Computed binder substitutions on the helical and loop surface of a DUF2769 domain-containing protein

The binder covers a continuous surface on the target, a DUF2769 domain-containing protein from Bacteria, made of a cysteine-containing loop, the helix that follows it, and an acidic loop further along the chain. The binder is a 93-residue minibinder that meets this surface with its second and third helices. All structures and all effects on binding reported here were computed with a structure prediction model; none was measured. In what follows, the parent sequence is the best design at that point, and each mutant was built from it.

Target sequence: MNVMKKVEDNYENETICIRFCGSCPSYPGVKGELLFCARGKSTSPNQKSGCNCGLCDIWNKYDLDDFYYCIK

Starting binder sequence: SLAEKRALKVIEKLKEKVKNDKTFVRKIDRILNKGIEDGDKPEFIVYNIILYAKYILEQLKKSGKYSKKDLKEIEKLINELEIIKEELIKENQ

The two are predicted to dock like this:
Amino acid sequence: MNVMKKVEDNYENETICIRFCGSCPSYPGVKGELLFCARGKSTSPNQKSGCNCGLCDIWNKYDLDDFYYCIK
Amino acid sequence: SLAEKRALKVIEKLKEKVKNDKTFVRKIDRILNKGIEDGDKPEFIVYNIILYAKYILEQLKKSGKYSKKDLKEIEKLINELEIIKEELIKENQ
Repeated sequence: MNVMKKVEDNYENETICIRFCGSCPSYPGVKGELLFCARGKSTSPNQKSGCNCGLCDIWNKYDLDDFYYCIK
Repeated sequence: SLAEKRALKVIEKLKEKVKNDKTFVRKIDRILNKGIEDGDKPEFIVYNIILYAKYILEQLKKSGKYSKKDLKEIEKLINELEIIKEELIKENQ
């Protein structure tokens, strides 16, 4: 049975996300958009050009295993 | 391509260095296999591996269960992947 890891949408996680998604090469650049792994893809997704998720404390804490949450 | 084959060899060496940490090995394989399945450009798959390898290095430094020599060897593998990534970028120009 696969238990889907759900990232909590809260201020603590958003603050952590700034360090990792905010500086990501694939970040879409839409003001106020962050924490795509909890909130869903950007309203204006960028092209894939590398993803910082593997270094991300949130991605690792919640044992995520997908990439490019901001695009798909 | 030849650079892609070199990247796979370096990734295997990385997995060997951390083989006793099954989560690290599993997620390295996941990043690689998912990127290939999705048809992602190889330079971006290598970039994603590099970022996770840097996370691994941070965790191993905090844990203290690896020697300084082992940590330097892992760092060397990451640097090799950086070089290969740049080669892959040039191949796609």

In the starting complex, binder helix 2 faced the target's acidic loop. Arg26 and Lys27 formed salt bridges with target Asp63, Lys27 and Arg30 hydrogen-bonded to the backbone of Leu64 and Asp65, and Ile31 lay against Trp59 and Phe67. Lys34 sat near target Lys72, a like charge, while Asp38 and Asp40 paired with Lys72 and Lys48. Binder helix 3 ran along the cysteine-containing loop and the neighboring helix: Phe44 lay over Lys48, Ser49 and Gly50, Tyr47 and Asn48 engaged the stretch around Cys51, and Leu51, Tyr52 and Tyr55 covered Asn52, Gly54, Leu55, Trp59 and Asn60.

The I31S+K34E+D40W+N48M mutant should, by prediction, bind the target far less avidly than the parent sequence. In the parent, Ile31 contacted target Trp59 and Phe67, Lys34 lay near Lys72, Asp40 paired with Lys48, and Asn48 hydrogen-bonded to the backbone of Cys51. The model did not settle on a reliable arrangement for the mutant, so its new contacts could not be read. The loss of a greasy side chain, a salt bridge and a polar contact together may have been responsible, but the four effects could not be separated. The parent was retained.

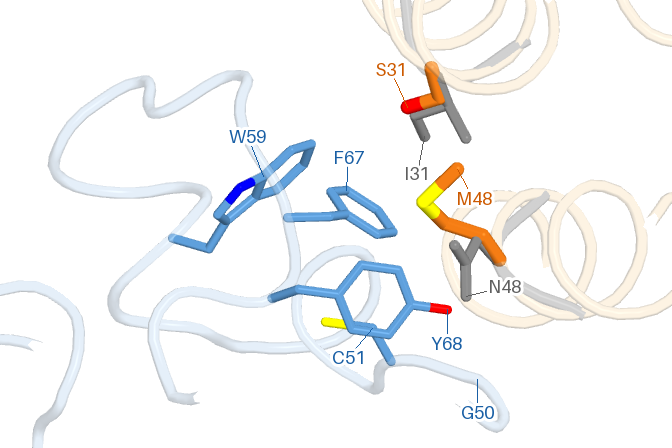
I31S and N48M laid onto the parent's pose, with target Gly50, Cys51, Trp59, Phe67 and Tyr68; old side chains are gray, new ones orange and target residues blue. Each close-up shows one of several predicted models, with close polar atoms joined by dashes; a bond that most other predictions lack is treated as absent in the text.

Against the parent sequence, Y47F+N48Y+Y55L+E58P was predicted to leave the binder a much poorer one. Tyr47 had contacted target Pro25, Gly50 and Cys51 and hydrogen-bonded to Asn52; Asn48 had bonded to the Cys51 backbone; Tyr55 had covered Leu55 and Asn60; and Glu58 had only grazed Leu55. No dependable binding pose emerged for the mutant. Proline commonly disrupts a helix, and E58P placed one within helix 3, which may have contributed alongside the lost polar groups. The parent again stood.

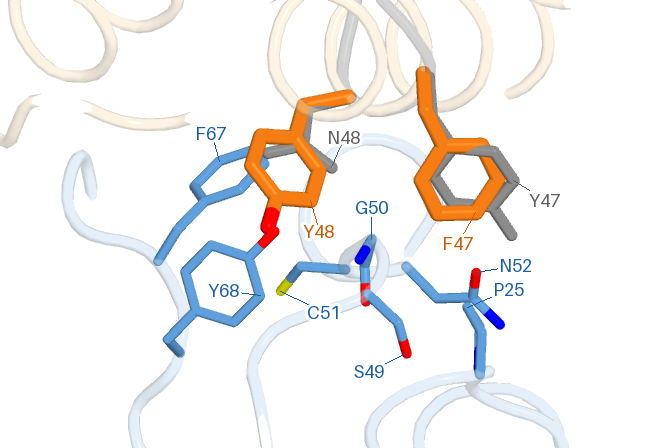
Y47F and N48Y laid onto the parent's pose, with target Pro25, Ser49, Gly50, Cys51, Asn52, Phe67 and Tyr68.

Following F44T+Y47N+Y52Q+K54F, the binder was predicted to bind the target far less tightly. Three of these substitutions removed aromatic rings from helix 3: Phe44 from target Lys48, Ser49 and Gly50, Tyr47 from the loop around Cys51, and Tyr52 from Gly54 and Trp59. The fourth put a ring at position 54, where Lys54 had made only marginal contact with Leu55. The mutant's placement on the target was too uncertain to interpret. The combined loss of aromatic surface is a plausible cause, though no single substitution could be blamed, and the parent was kept.

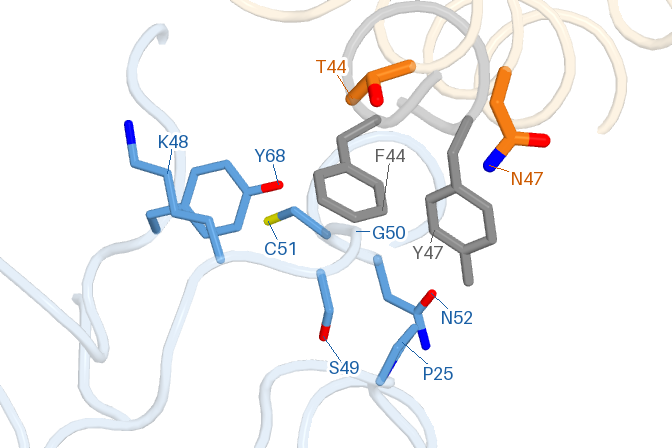
F44T and Y47N, with target Pro25, Lys48, Ser49, Gly50, Cys51, Asn52 and Tyr68.

For the binder in complex with the target, the E58M variant was predicted to be an affinity-neutral change. Glu58 sat on helix 3 at the margin of the interface, with slight contact to target Leu55, and Met58 touched the same residue just as lightly. The exchange of a charged side chain for a greasy one probably mattered little because so little of it met the target. The substitution was not carried forward.

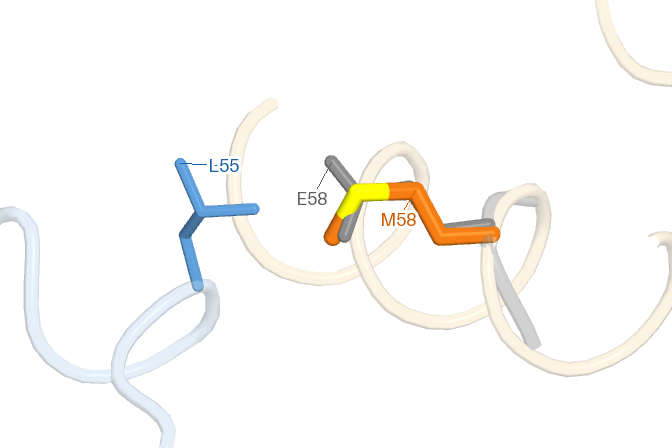
E58M, with target Leu55.

The Y55H mutant should, by prediction, bind the target just as the parent sequence does. Tyr55 lay against target Leu55 and Asn60 from helix 3. His55 kept both contacts and added a hydrogen bond to Asn60, yet the extra bond brought no predicted benefit. Retention of an aromatic ring at this position may account for the unchanged result. Tyr55 remained in the parent.

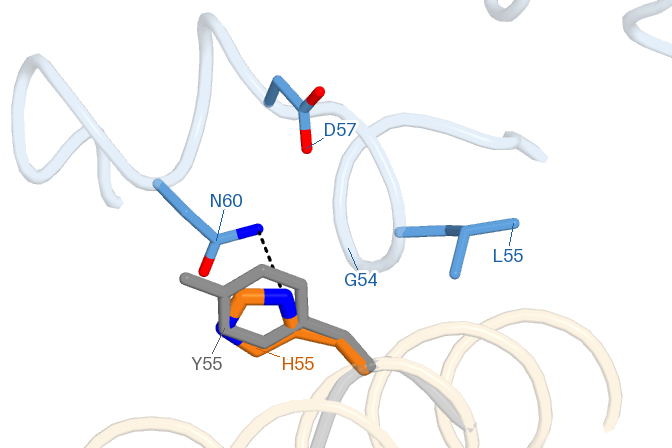
Y55H, with target Gly54, Leu55, Asp57 and Asn60.

Against the parent sequence, L51M was predicted to leave the binder a better one. Leu51, on helix 3, had covered target Asn52 and Leu55, and Met51 covered the same two residues. Nearby, binder Lys34 gained contact with Phe67, while Asn48 moved its packing from Phe67 to Cys51. These small shifts do not fully explain the gain; the longer, more flexible methionine may simply have fitted the surface better. L51M was carried forward into the new parent.

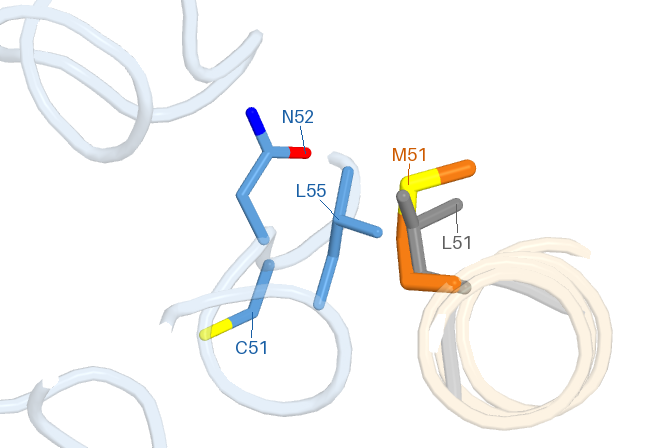
L51M, with target Cys51, Asn52 and Leu55.

Following Y55F, the binder was predicted to bind the target as tightly as the parent sequence. Phe55 held the contacts that Tyr55 had made with target Leu55 and Asn60, and lacked only the hydroxyl group. That hydroxyl had formed no listed hydrogen bond with the target, so its removal would be expected to cost little. The parent kept its tyrosine.

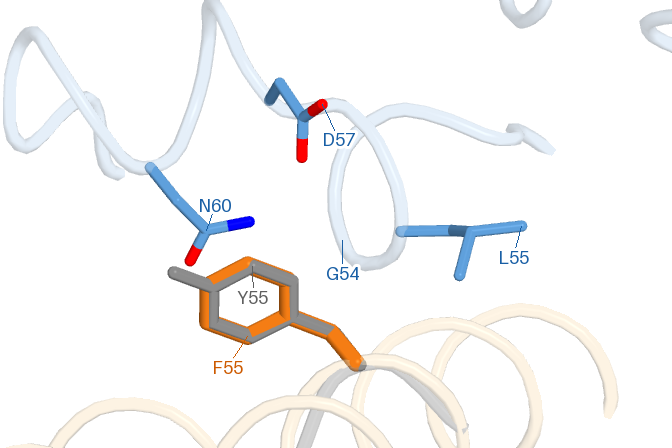
Y55F, with target Gly54, Leu55, Asp57 and Asn60.

For the binder in complex with the target, the M51Q variant was predicted to be an affinity-neutral change. Met51 had packed against target Asn52 and Leu55. Gln51 still covered Leu55 but met Asn52 through a hydrogen bond instead. Glutamine is similar in length to methionine and more polar, and the new bond may have offset the loss of greasy contact. Met51 stayed in place.

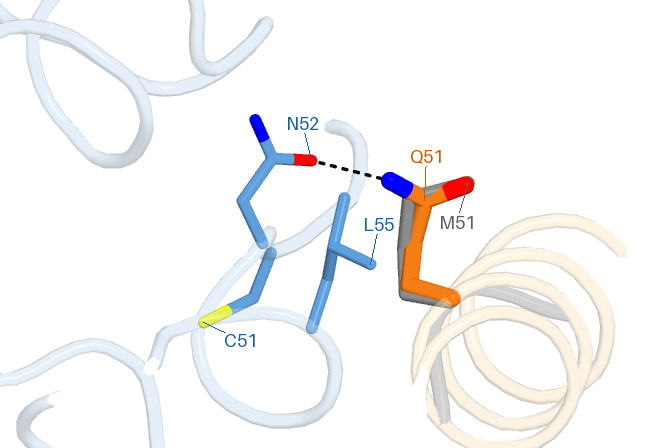
M51Q, with target Cys51, Asn52 and Leu55.

The I31V mutant should, by prediction, bind the target more avidly than the parent sequence. By this stage Ile31, on helix 2, was in contact with target Phe67 alone, and the smaller Val31 preserved that contact. Binder Asp38 also came near target Asp66, a like charge that would not be expected to help. The listed contacts therefore leave the improvement largely unexplained, although a smaller side chain may have been easier to accommodate against Phe67. I31V joined L51M in the parent.

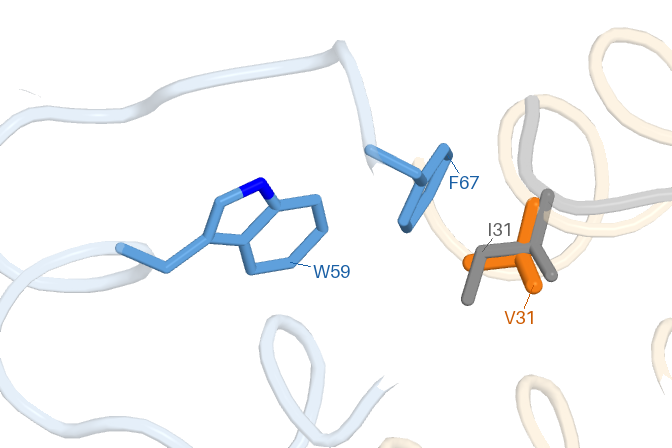
I31V, with target Trp59 and Phe67.

Against the parent sequence, V31T+K34L+D38E+F44H was predicted to leave the binder a better one. Thr31 kept the contact with target Phe67. Leu34 lay against Asp66 and Phe67, giving up the salt bridge that Lys34 had made with Asp66 but also its proximity to the like-charged Lys72. Glu38 paired with both Lys48 and Lys72, where Asp38 had paired with Lys72 alone. His44 retained Ser49 and Gly50 but not Lys48. The additional salt bridge from Glu38 may have helped, but the gain belongs to the set of four. All four were carried forward.

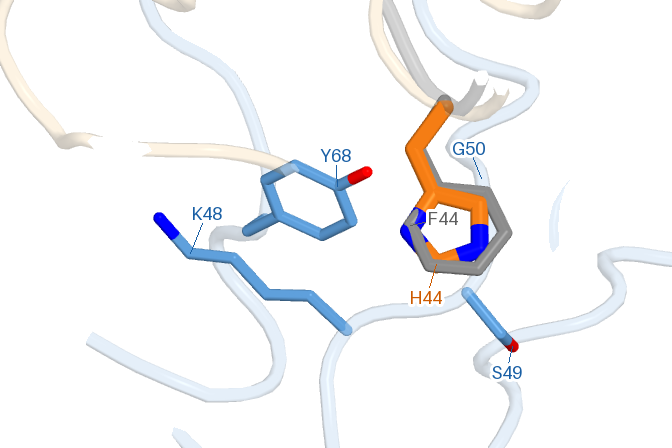
F44H, with target Lys48, Ser49, Gly50 and Tyr68.

Following Y47R, the binder was predicted to bind the target less tightly. Tyr47 had packed on target Pro25, Gly50 and Cys51 and hydrogen-bonded to Asn52. Arg47 kept Pro25 and the bond to Asn52 and gained a hydrogen bond to the backbone of Cys51, but no longer packed on Gly50 or Cys51. The added bond evidently did not compensate, which suggests that the flat aromatic ring suited this loop better. The parent retained Tyr47.

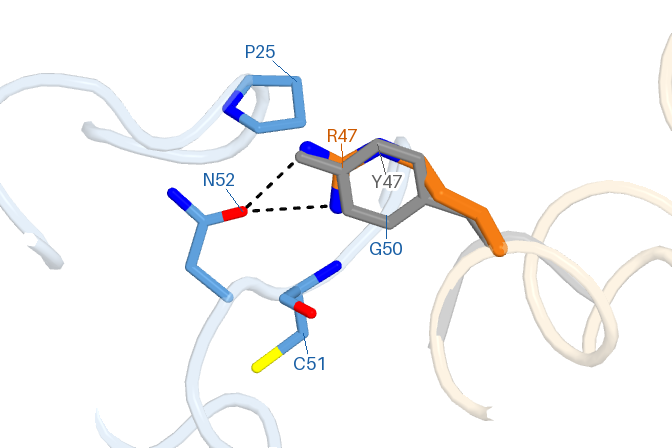
Y47R, with target Pro25, Gly50, Cys51 and Asn52.

For the binder in complex with the target, the L34A variant was predicted to be an affinity-neutral change. Leu34 had touched target Asp66 and Phe67 from helix 2; the much smaller Ala34 reached only Phe67. The contact with Asp66, a greasy side chain against an acidic one, was probably worth little. Leu34 was retained.

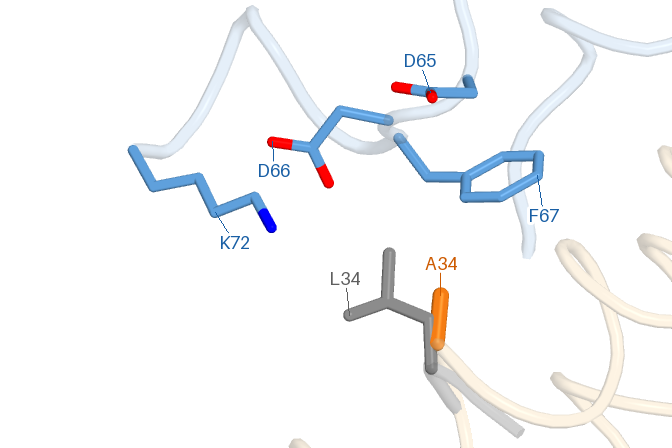
L34A, with target Asp65, Asp66, Phe67 and Lys72.

The L34V mutant should, by prediction, bind the target just as the parent sequence does. Val34, like alanine before it, held on to target Phe67 and lost Asp66, while binder Glu38 gained packing against Lys72. Neither change shifted the prediction, consistent with a site that accepts uncharged, nonpolar side chains of several sizes. The parent was unchanged.

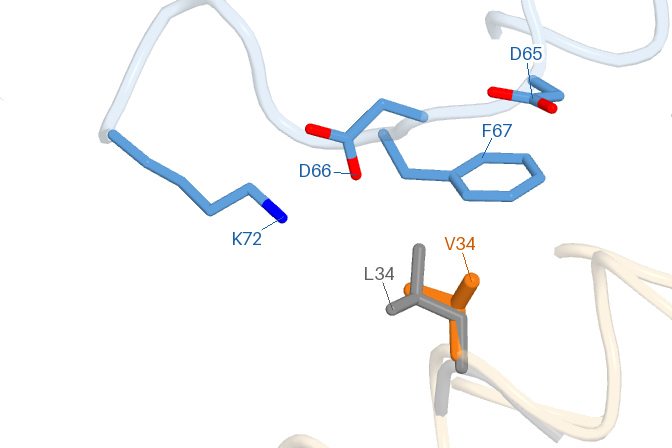
L34V, with target Asp65, Asp66, Phe67 and Lys72.

Against the parent sequence, Y55Q was predicted to leave the binder unchanged in strength. Gln55 kept the contacts of Tyr55 with target Leu55 and Asn60 and added hydrogen bonds to the Leu55 backbone and to Asp57. The polar gains may have balanced the loss of the aromatic ring. Tyr55 was kept.

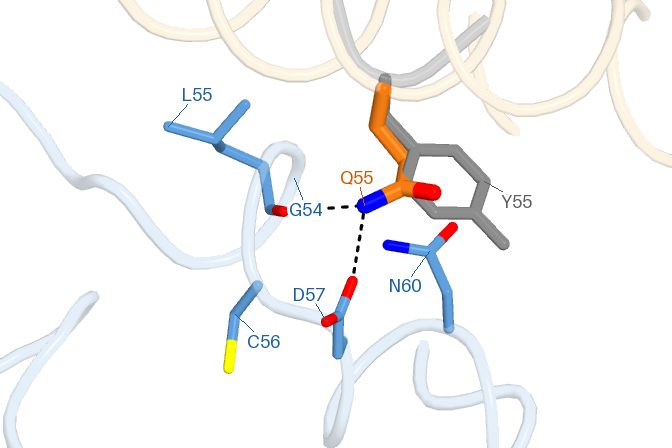
Y55Q, with target Gly54, Leu55, Cys56, Asp57 and Asn60.

Following E58K, the binder was predicted to bind the target as tightly as the parent sequence. Glu58 had barely met target Leu55, whereas Lys58 formed a salt bridge with Asp57. The opposite charges are well matched, but a pairing at the rim of an interface is often exposed to water, which may explain why it added nothing. The parent kept Glu58.

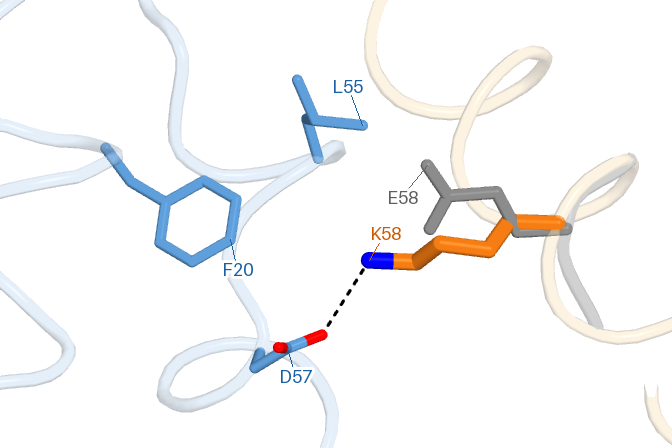
E58K, with target Phe20, Leu55 and Asp57.

For the binder in complex with the target, the T31I+L34K+Y47H+M51V variant was predicted to be a strongly affinity-reducing change. The modelled contacts looked largely intact: Ile31 met target Phe67, Lys34 paired with Asp66 but again approached Lys72, His47 kept every listed contact of Tyr47, and Val51 covered Asn52, Gly54 and Leu55. The contacts therefore do not account for so large a loss, and the substitutions responsible could not be identified. None was adopted.

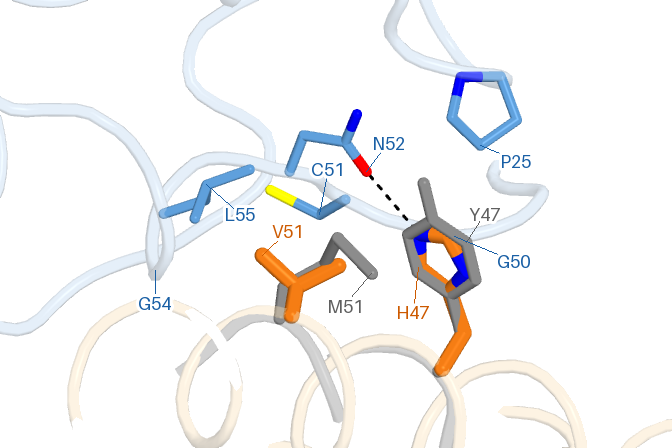
Y47H and M51V, with target Pro25, Gly50, Cys51, Asn52, Gly54 and Leu55.

The E58N mutant should, by prediction, bind the target just as the parent sequence does. Asn58 brushed target Leu55 as lightly as Glu58 had, so the shorter, uncharged side chain probably had little to gain or lose there. Glu58 remained.

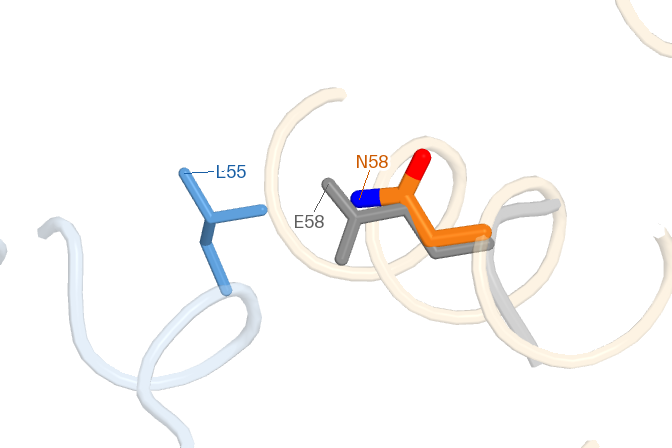
E58N, with target Leu55.

Against the parent sequence, L34E+E38D+H44D+Y55F was predicted to leave the binder a poorer one. Glu34 formed a salt bridge with target Lys72 but sat near the like-charged Asp66. Asp38 kept its pairings with Lys48 and Lys72, Asp44 still covered Ser49 and Gly50, Phe55 held Leu55 and Asn60, and binder Arg30 gained a salt bridge with Asp66. Repulsion between Glu34 and Asp66 may have contributed, though the four effects were not separated. The parent was retained.

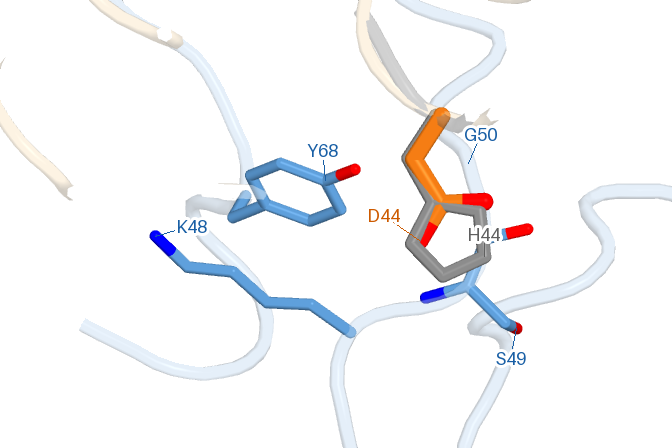
H44D, with target Lys48, Ser49, Gly50 and Tyr68.

The best design overall was therefore the parent carrying I31T, K34L, D38E, F44H and L51M relative to the starting sequence. It was predicted to bind far more strongly than that starting sequence.

Final binder sequence: SLAEKRALKVIEKLKEKVKNDKTFVRKIDRTLNLGIEEGDKPEHIVYNIIMYAKYILEQLKKSGKYSKKDLKEIEKLINELEIIKEELIKENQ

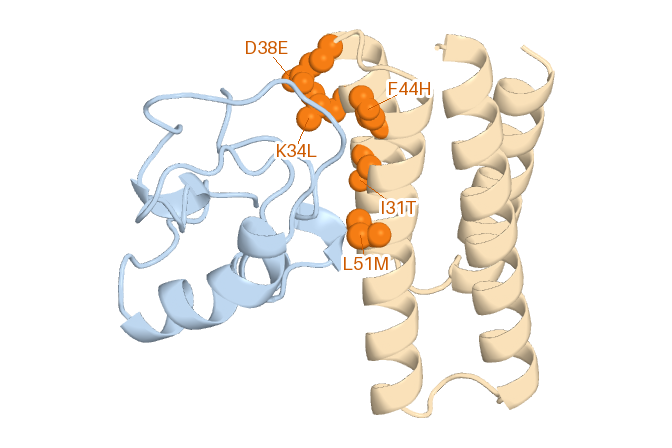
The whole final complex, with the target in pale blue, the binder in pale orange, and the side chains that differ from the start as orange spheres.

Taken together, the predictions favor a binder that sets an aromatic side chain against the target's cysteine-containing loop. Tyrosine at binder position 47 was the clearest case: arginine alone weakened predicted binding, and phenylalanine, asparagine and histidine appeared only in combinations that failed. At position 51, a long, flexible side chain was favored over leucine, with methionine and glutamine equivalent; valine was tried only within a failed set. Position 31 favored valine over isoleucine against target Phe67, and threonine was accepted as part of an improved set.

Position 34 tolerated leucine, valine and alanine equally. Charged residues there lay between target Asp66 and Lys72, so either sign met a like charge, but their cost was never isolated. An acidic residue at position 38 suited target Lys48 and Lys72, with glutamate present in the best design. Histidine at position 44 was compatible with the Ser49–Gly50 stretch, whereas threonine and aspartate there occurred only in weakened combinations. Arg26, Lys27 and Arg30 were never varied; their basic side chains match the acidic loop and are reasonable to keep.

Positions 55 and 58 offered freedom rather than gain: tyrosine, histidine, phenylalanine and glutamine were interchangeable at the first, and glutamate, methionine, lysine and asparagine at the second. Proline at 58 is best avoided on general helix chemistry, though it was not tested alone. The predictions also counsel against counting contacts as a guide, since added hydrogen bonds or salt bridges at positions 47, 55 and 58 brought no predicted improvement.